Interviewer: The target is 2-amino-4-hydroxy-6-hydroxymethyldihydropteridine pyrophosphokinase from Candidatus Jettenia: MVRVCVSLGSNVGNRASNLLHAYDRIISLAGIQSVKLSRFYETIPVGGPPQPMFLNAALSMKTVVSSSQLLKQFQHIETLMGRIRTIKWGPRTIDIDILLCGDEIIDKDYLKIPHPLMHTRSFVLEPLAEIEPDIVHPLFKKTILQLYKELQIS

The starting design is a 72-residue minibinder: RPYRDPLAQLRANYAEVKRLVKKILRKIARRGGSESNRELYRRFRREMKEDLAKMKRDMREQRELEREERRQ

Computed backbone of the complex, before any changes:
């Protein structure tokens, strides 16, 4: 059983409701336990055309479910929530990203763990540092709190 | 923004979130009295209380903004 860290994000509709719907579906999955949810953080979208501000959170859980199966389940939740929020084909209302799975290092086209950009994103590191400050990033060999502090001074 | 009342939208959003928080708390409570479930319940309740309070502050700020607009 390993600890998995997840990032949640929404910038469409009732963003807090979207995060809670995703949380509710995730905690209802088989093989999930010891769940922690961060507070919700409002952040400014990076790059691209003007968008509404994001609401972001981090989620931590213990599971026996493989990273590939988790990805599949999270992608399914994203699809369901897009269809639930939209009468027609529309934009996704929730982003669910796998950040870490214990000490696993996976570098496949469809799945990269640790998430390749997590260390550069305050909207990922701040919520995660709230609930899992002492988890060690397996490539950088630094805690989440250390990565967040370093990002703040750079 | 035409034909939309921003304060009414914020109130509707708050009501939906409050309903979901209560639903999730009941789900956690039904899992029983293990220390892990009690910790999950307390942590979730605490964090959602803070986020709901922020949503209430946003509604207060919108109300004040609308009052200022009417004065001008």
């Amino acid at each position: 059983m390993v600890r998995v860290c997840v990032s949640l994000g929404s910038n469409v509709g009732n963003r807090a409701s979207n995060l809670l719907h995703a949380y509710d579906r995730i905690i209802s999955l088989a093989g999930i336990q010891s769940v922690k949810l961060s507070r919700f953080y409002e952040t400014i979208p990076v790059g691209g055309p003007p968008q509404p501000m994001f609401l972001n959170a981090a989620l931590s859980m213990k599971t026996v479910v493989s990273s590939s199966q988790l990805l599949k389940q999270f992608q399914h939740i994203e699809t369901l929530m897009g269809r639930i929020r939209t009468i027609k084909w529309g934009p996704r209302t929730i982003d669910i990203d796998i950040l870490l799975c214990g000490d696993e290092i996976i570098d496949k086209d469809y799945l990269k763990i640790p998430h390749p950009l997590m260390h550069t994103r305050s909207f990922v590191l701040e919520p995660l540092a709230e609930i899992e400050p002492d988890i060690v990033h397996p490539l950088f060999k630094k805690t989440i709190l250390q990565l967040y502090k370093e990002l703040q001074i750079s | 923004r035409p034909y939309r009342d921003p304060l009414a939208q914020l109130r509707a959003n708050y009501a939906e979130v409050k309903r979901l928080v209560k639903k999730i708390l009941r789900k956690i409570a039904r899992r029983g009295g293990s220390e892990s479930n009690r910790e999950l319940y307390r942590r979730f309740r605490r964090e959602m209380k803070e986020d709901l309070a922020k949503m209430k502050r946003d509604m207060r700020e919108q109300r004040e903004l609308e009052r200022e607009e009417r004065r001008q």

Where do they meet?

Designer: The binder's first helix lies along target residues Asn14 to Ser28, and its second reaches the stretch from Val35 to Phe40. All structures and binding effects here are computed, not measured.

Interviewer: Binder Phe44 packs against target Leu20, Tyr23 and Leu37. Is phenylalanine 44 to methionine an upgrade or a downgrade?

Designer: A large predicted downgrade, with no reliable placement on the target. A flexible chain probably fills this hydrophobic patch less well than a ring.

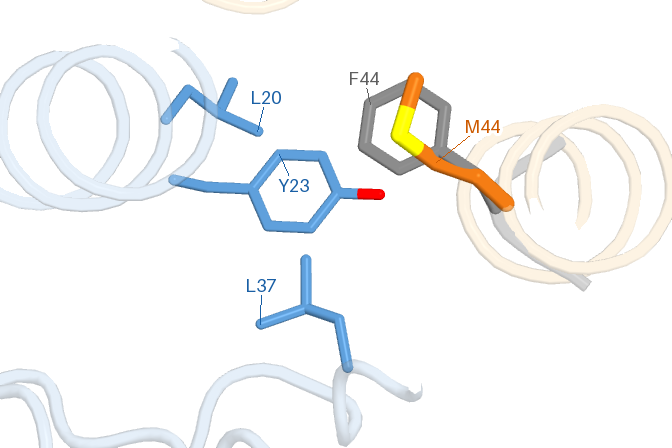
Phenylalanine 44 to methionine beside target Leu20, Tyr23 and Leu37, with the old side chain gray, the new one orange and target residues blue. Only one of the repeated predictions is pictured each time, with dashes for its possible hydrogen bonds; the description keeps to bonds found in a majority of the models.

Interviewer: Binder Lys27 forms a salt bridge with target Asp24 and a hydrogen bond with Ser28. Does lysine 27 to methionine compromise binding?

Designer: Yes, severely, in the prediction. No convincing complex emerges, plausibly because methionine lacks the charged tip behind both interactions.

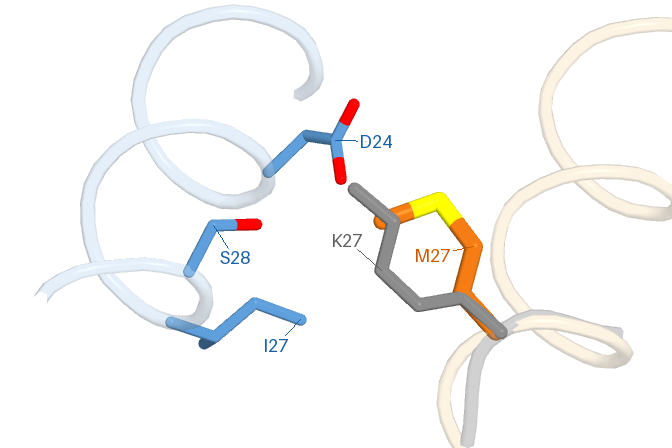
Lysine 27 to methionine, overlaid on the earlier pose, with target Asp24, Ile27 and Ser28.

Interviewer: Back to the ring on target Leu20, Tyr23 and Leu37. What consequence does phenylalanine 44 to glutamate have?

Designer: Predicted binding becomes much weaker. Glutamate hydrogen-bonds to target Tyr23, but the binder shifts, and its Leu40 and Met48 lose their packing. A charge seems ill suited to this greasy patch.

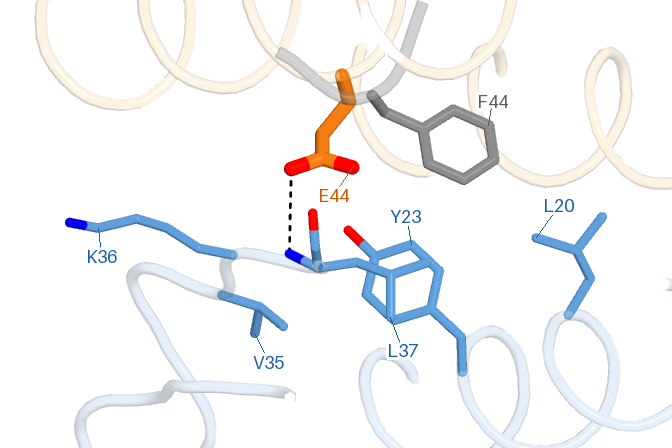
Phenylalanine 44 to glutamate, with target Leu20, Tyr23 and Leu37.

Interviewer: Binder Glu16 hydrogen-bonds to target Asn14 and Ser17. Does glutamate 16 to serine weaken or strengthen binding?

Designer: It sharply weakens computed binding, leaving the pose uncertain. Serine may be too short for bonds that this starting design relies on.

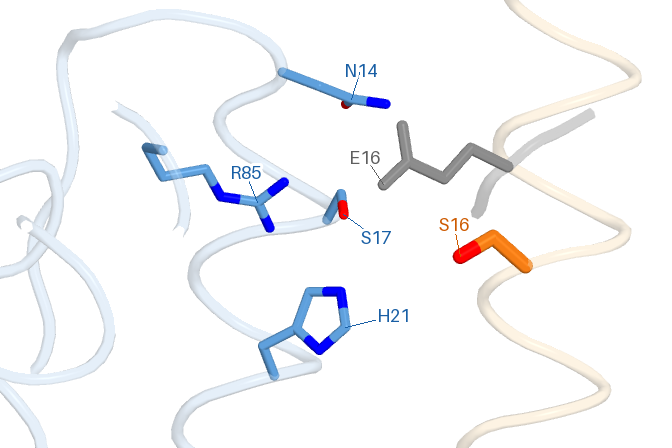
Glutamate 16 to serine, overlaid on the earlier pose, with target Asn14, Ser17 and His21.

Interviewer: Binder Leu40 rests on target Val35. With leucine 40 to glutamine, does the binder hold on any differently?

Designer: Yes, it is predicted to hold on better, making this the best design so far. Glutamine keeps the Val35 contact and adds a hydrogen bond to target Tyr23, which likely helps. Binder Glu47 also gains a salt bridge with target Arg39.

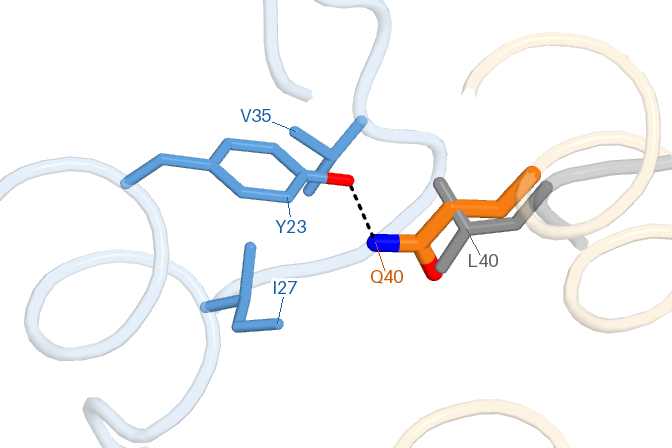
Leucine 40 to glutamine, with target Tyr23, Ile27 and Val35.

Interviewer: Binder Asn13 packs against target Asn14 and hydrogen-bonds to it through the backbone. With Gln40 in place, does asparagine 13 to glutamate impair binding?

Designer: No, predicted binding improves, so Glu13 joins Gln40 in the best design so far. The contacts stay the same and don't explain the gain.

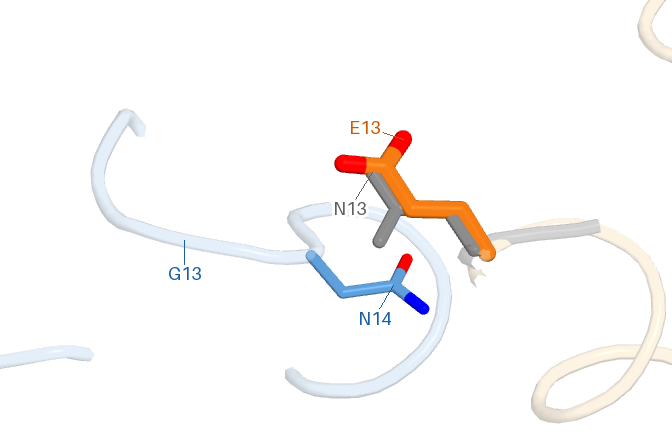
Asparagine 13 to glutamate, with target Gly13 and Asn14.

Interviewer: Binder Ile24 sits against target Leu20, Tyr23 and Asp24. Is isoleucine 24 to glycine an upgrade or a downgrade?

Designer: A steep downgrade, as modelled, with no dependable pose. Glycine removes the packing side chain and may also loosen the helix.

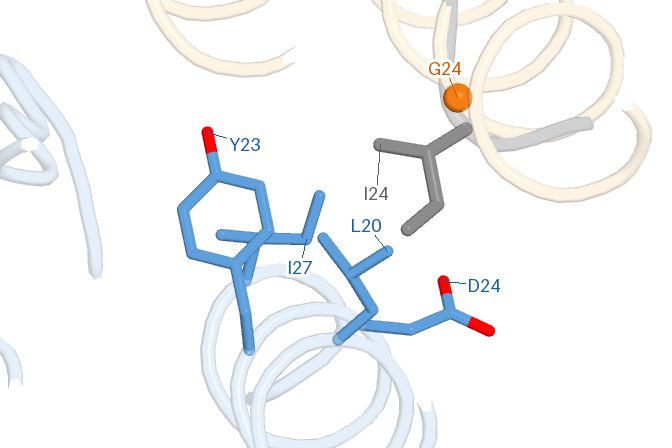
Isoleucine 24 to glycine, overlaid on the earlier pose, with target Leu20, Tyr23 and Asp24.

Interviewer: Phe44 still touches target Leu20, Tyr23 and Leu37. Does phenylalanine 44 to methionine compromise binding in this newer background?

Designer: Yes, the prediction falls below the best design so far. This time the mutant docks, but methionine touches only Tyr23, suggesting that the ring is needed to span the patch.

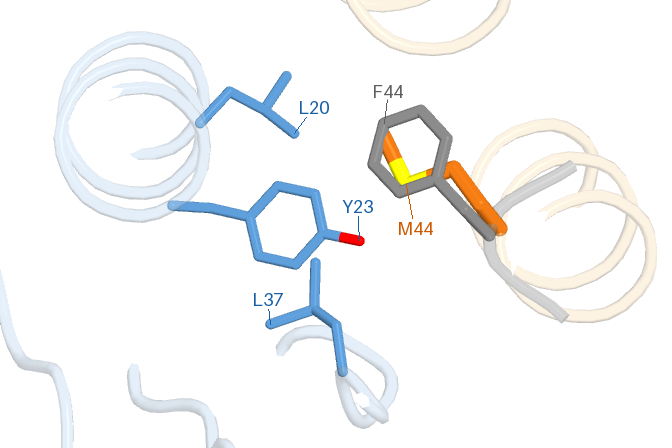
Phenylalanine 44 to methionine, with target Leu20, Tyr23 and Leu37.

Interviewer: Binder Lys27 now touches target Ile27 as well as Asp24 and Ser28. What does lysine 27 to histidine do?

Designer: Expected binding becomes far weaker. Only the Ile27 contact survives, and the second helix loses packing on target Val35 and Arg39. Shorter and mostly uncharged, histidine apparently cannot replace lysine's amine.

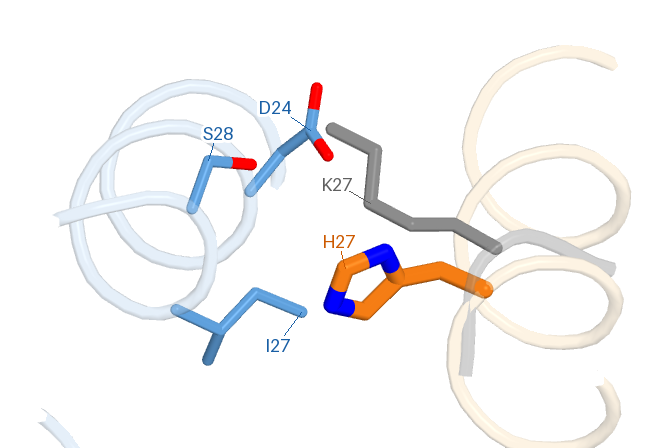
Lysine 27 to histidine, with target Asp24, Ile27 and Ser28.

Interviewer: Binder Val21 only grazes target Leu20. Does valine 21 to alanine weaken or strengthen binding?

Designer: It weakens predicted binding. Alanine makes no lasting target contact, binder Met48 trades target Phe40 for Leu20, and some packing on target Arg39 disappears. Valine may help position its neighbors.

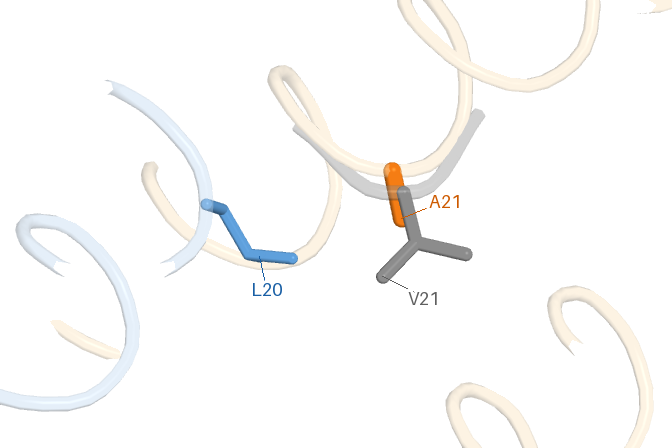
Valine 21 to alanine, with target Leu20.

Interviewer: Binder Glu13 has its packing and backbone hydrogen bond with target Asn14. Does glutamate 13 to serine change the hold?

Designer: Yes, the modelled binder loses much of its grip. Serine scarcely reaches Asn14, the hydrogen bond goes, and contacts with target Val35, Lys36 and Arg39 drop away. It may be too small to seat this end of the helix.

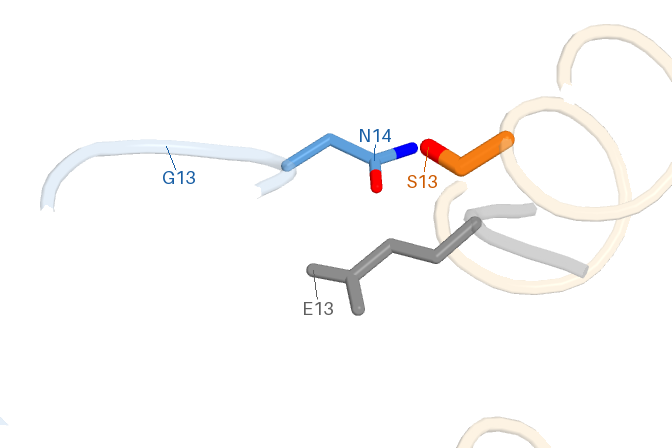
Glutamate 13 to serine, with target Gly13 and Asn14.

Interviewer: The binder's Leu20 lies against the target's Ser17, Leu20 and His21. Does leucine 20 to proline impair binding?

Designer: Yes, predicted binding is badly impaired, and no credible pose remains. Proline probably distorts the helix while removing leucine's packing.

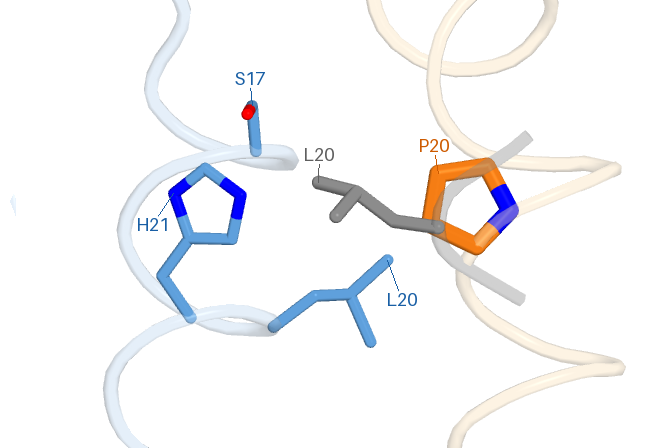
Leucine 20 to proline, with target Ser17, Leu20 and His21.

Interviewer: Consider Ile24 again, against target Leu20, Tyr23 and Asp24. Is isoleucine 24 to tyrosine an upgrade or a downgrade?

Designer: A major computed downgrade. The mutant finds no clear placement, perhaps because the ring crowds a space that isoleucine fits.

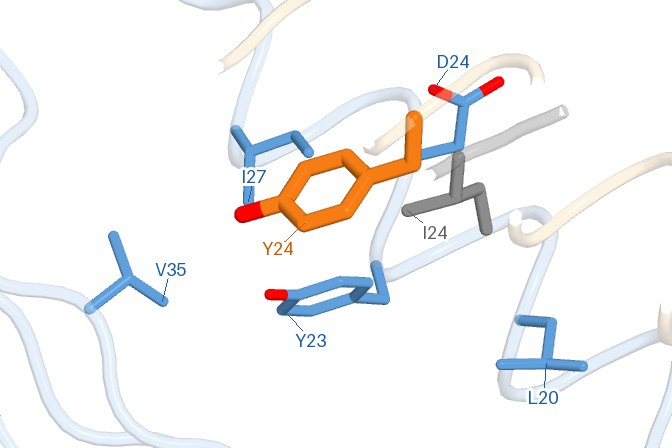
Isoleucine 24 to tyrosine, overlaid on the earlier pose, with target Leu20, Tyr23 and Asp24.

Interviewer: Does glutamate 13 to isoleucine, at the contact with target Asn14, compromise binding?

Designer: Yes, heavily, by prediction. Isoleucine packs on Asn14 without the backbone hydrogen bond, and binder Val17 loses target Ser17. A nonpolar group may sit poorly beside this polar loop.

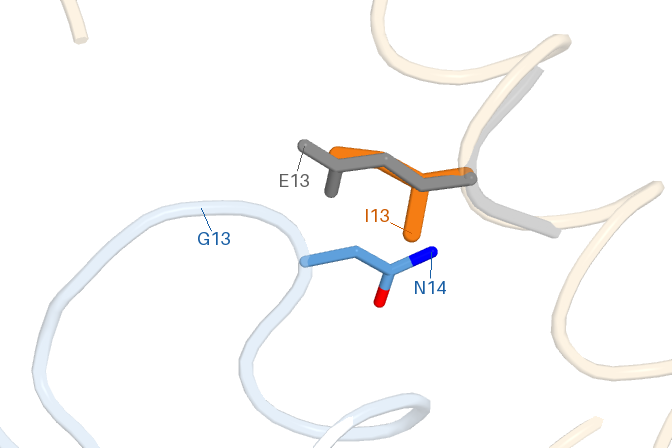
Glutamate 13 to isoleucine, with target Gly13 and Asn14.

Interviewer: What follows from isoleucine 24 to tryptophan, where the binder meets target Leu20, Tyr23 and Asp24?

Designer: Modelled binding becomes much weaker, again without a trustworthy pose. Together with glycine and tyrosine, this suggests a narrow tolerance for size.

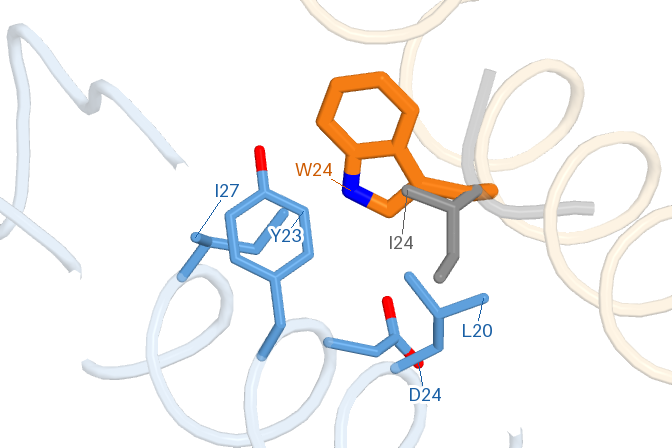
Isoleucine 24 to tryptophan, with target Leu20, Tyr23 and Asp24.

Interviewer: Does glutamate 13 to leucine, again beside target Asn14, weaken or strengthen binding?

Designer: It greatly weakens expected binding. Leucine touches Asn14 but loses the hydrogen bond. Binder Arg43 gains a salt bridge with target Glu130, while contacts with target Ser17, Lys36 and Arg39 are lost. Packing alone seems insufficient here, since only asparagine and glutamate preserve that backbone bond.

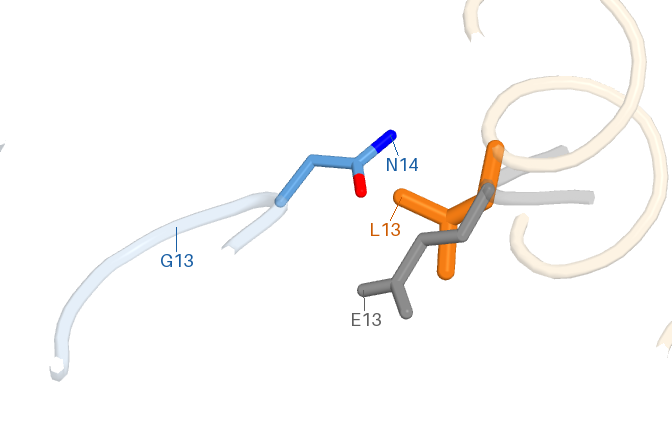
Glutamate 13 to leucine, with target Gly13 and Asn14.

Interviewer: Binder Asp51 now packs against target Arg39 and Phe40 and hydrogen-bonds to the Phe40 backbone. With aspartate 51 to tyrosine, is the hold any different?

Designer: Yes, the predicted hold is better, and Tyr51 is carried into the best design so far. The ring packs on target Ala16 and Phe40, a hydrophobic contact that probably outweighs the lost hydrogen bond. Binder Arg43 also switches from target Lys36 to a salt bridge with Glu130, and binder Glu50 leaves target Arg39.

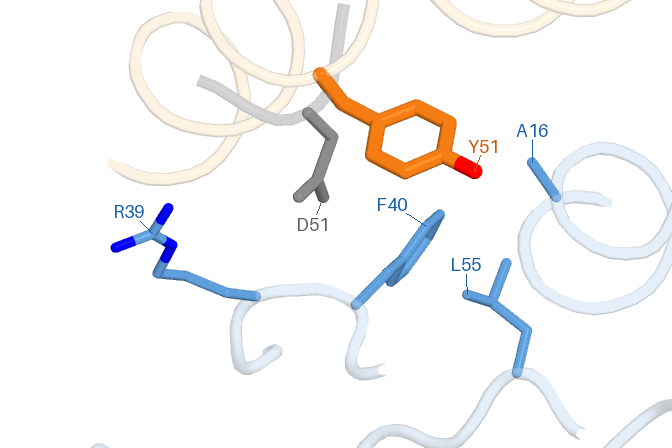
Aspartate 51 to tyrosine, with target Ala16, Arg39 and Phe40.

Interviewer: Binder Glu16 by now only brushes target Asn14, Ser17 and His21. Does glutamate 16 to threonine impair binding?

Designer: No, predicted binding is about the same, and Glu16 stays. Threonine lightly touches Asn14 and Ser17. Unlike serine in the starting design, it replaces a glutamate with no hydrogen bonds to the target left to lose, which may explain the difference.

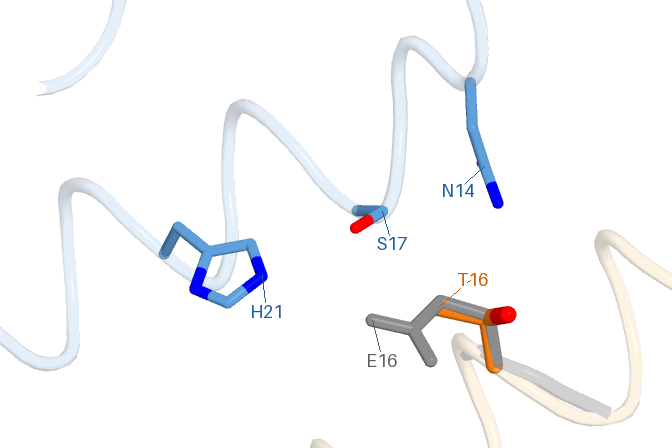
Glutamate 16 to threonine, with target Asn14, Ser17 and His21.

Interviewer: Which design is best overall?

Designer: The one combining Glu13, Gln40 and Tyr51, predicted to bind far better than the start: RPYRDPLAQLRAEYAEVKRLVKKILRKIARRGGSESNREQYRRFRREMKEYLAKMKRDMREQRELEREERRQ

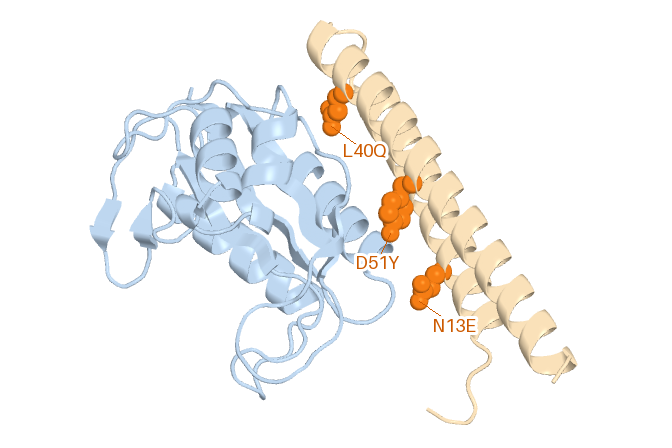
The final complex, with the target pale blue, the binder pale orange and side chains that differ from the start as orange spheres.

Interviewer: What does this target want from a binder?

Designer: The predictions favor a closely fitted hydrophobic center, with binder Leu20, Ile24 and Phe44 around target Leu20, supported by Val21. Binder Met48 and an aromatic ring at 51 extend the packing onto target Phe40.

Around that center, they favor polar side chains: glutamate at 13 beside target Asn14, lysine at 27 for target Asp24 and Ser28, and glutamine at 40 for target Tyr23. Binder Lys23, Arg43 and Glu47 form salt bridges with target Asp24, Glu130 and Arg39 respectively, though no mutation tests them.

They argue against proline at 20, glycine or bulky rings at 24, methionine or glutamate at 44, and serine or nonpolar residues at 13. Giving up the lysine at 27 is costly, as is shrinking Val21, even though it hardly meets the target.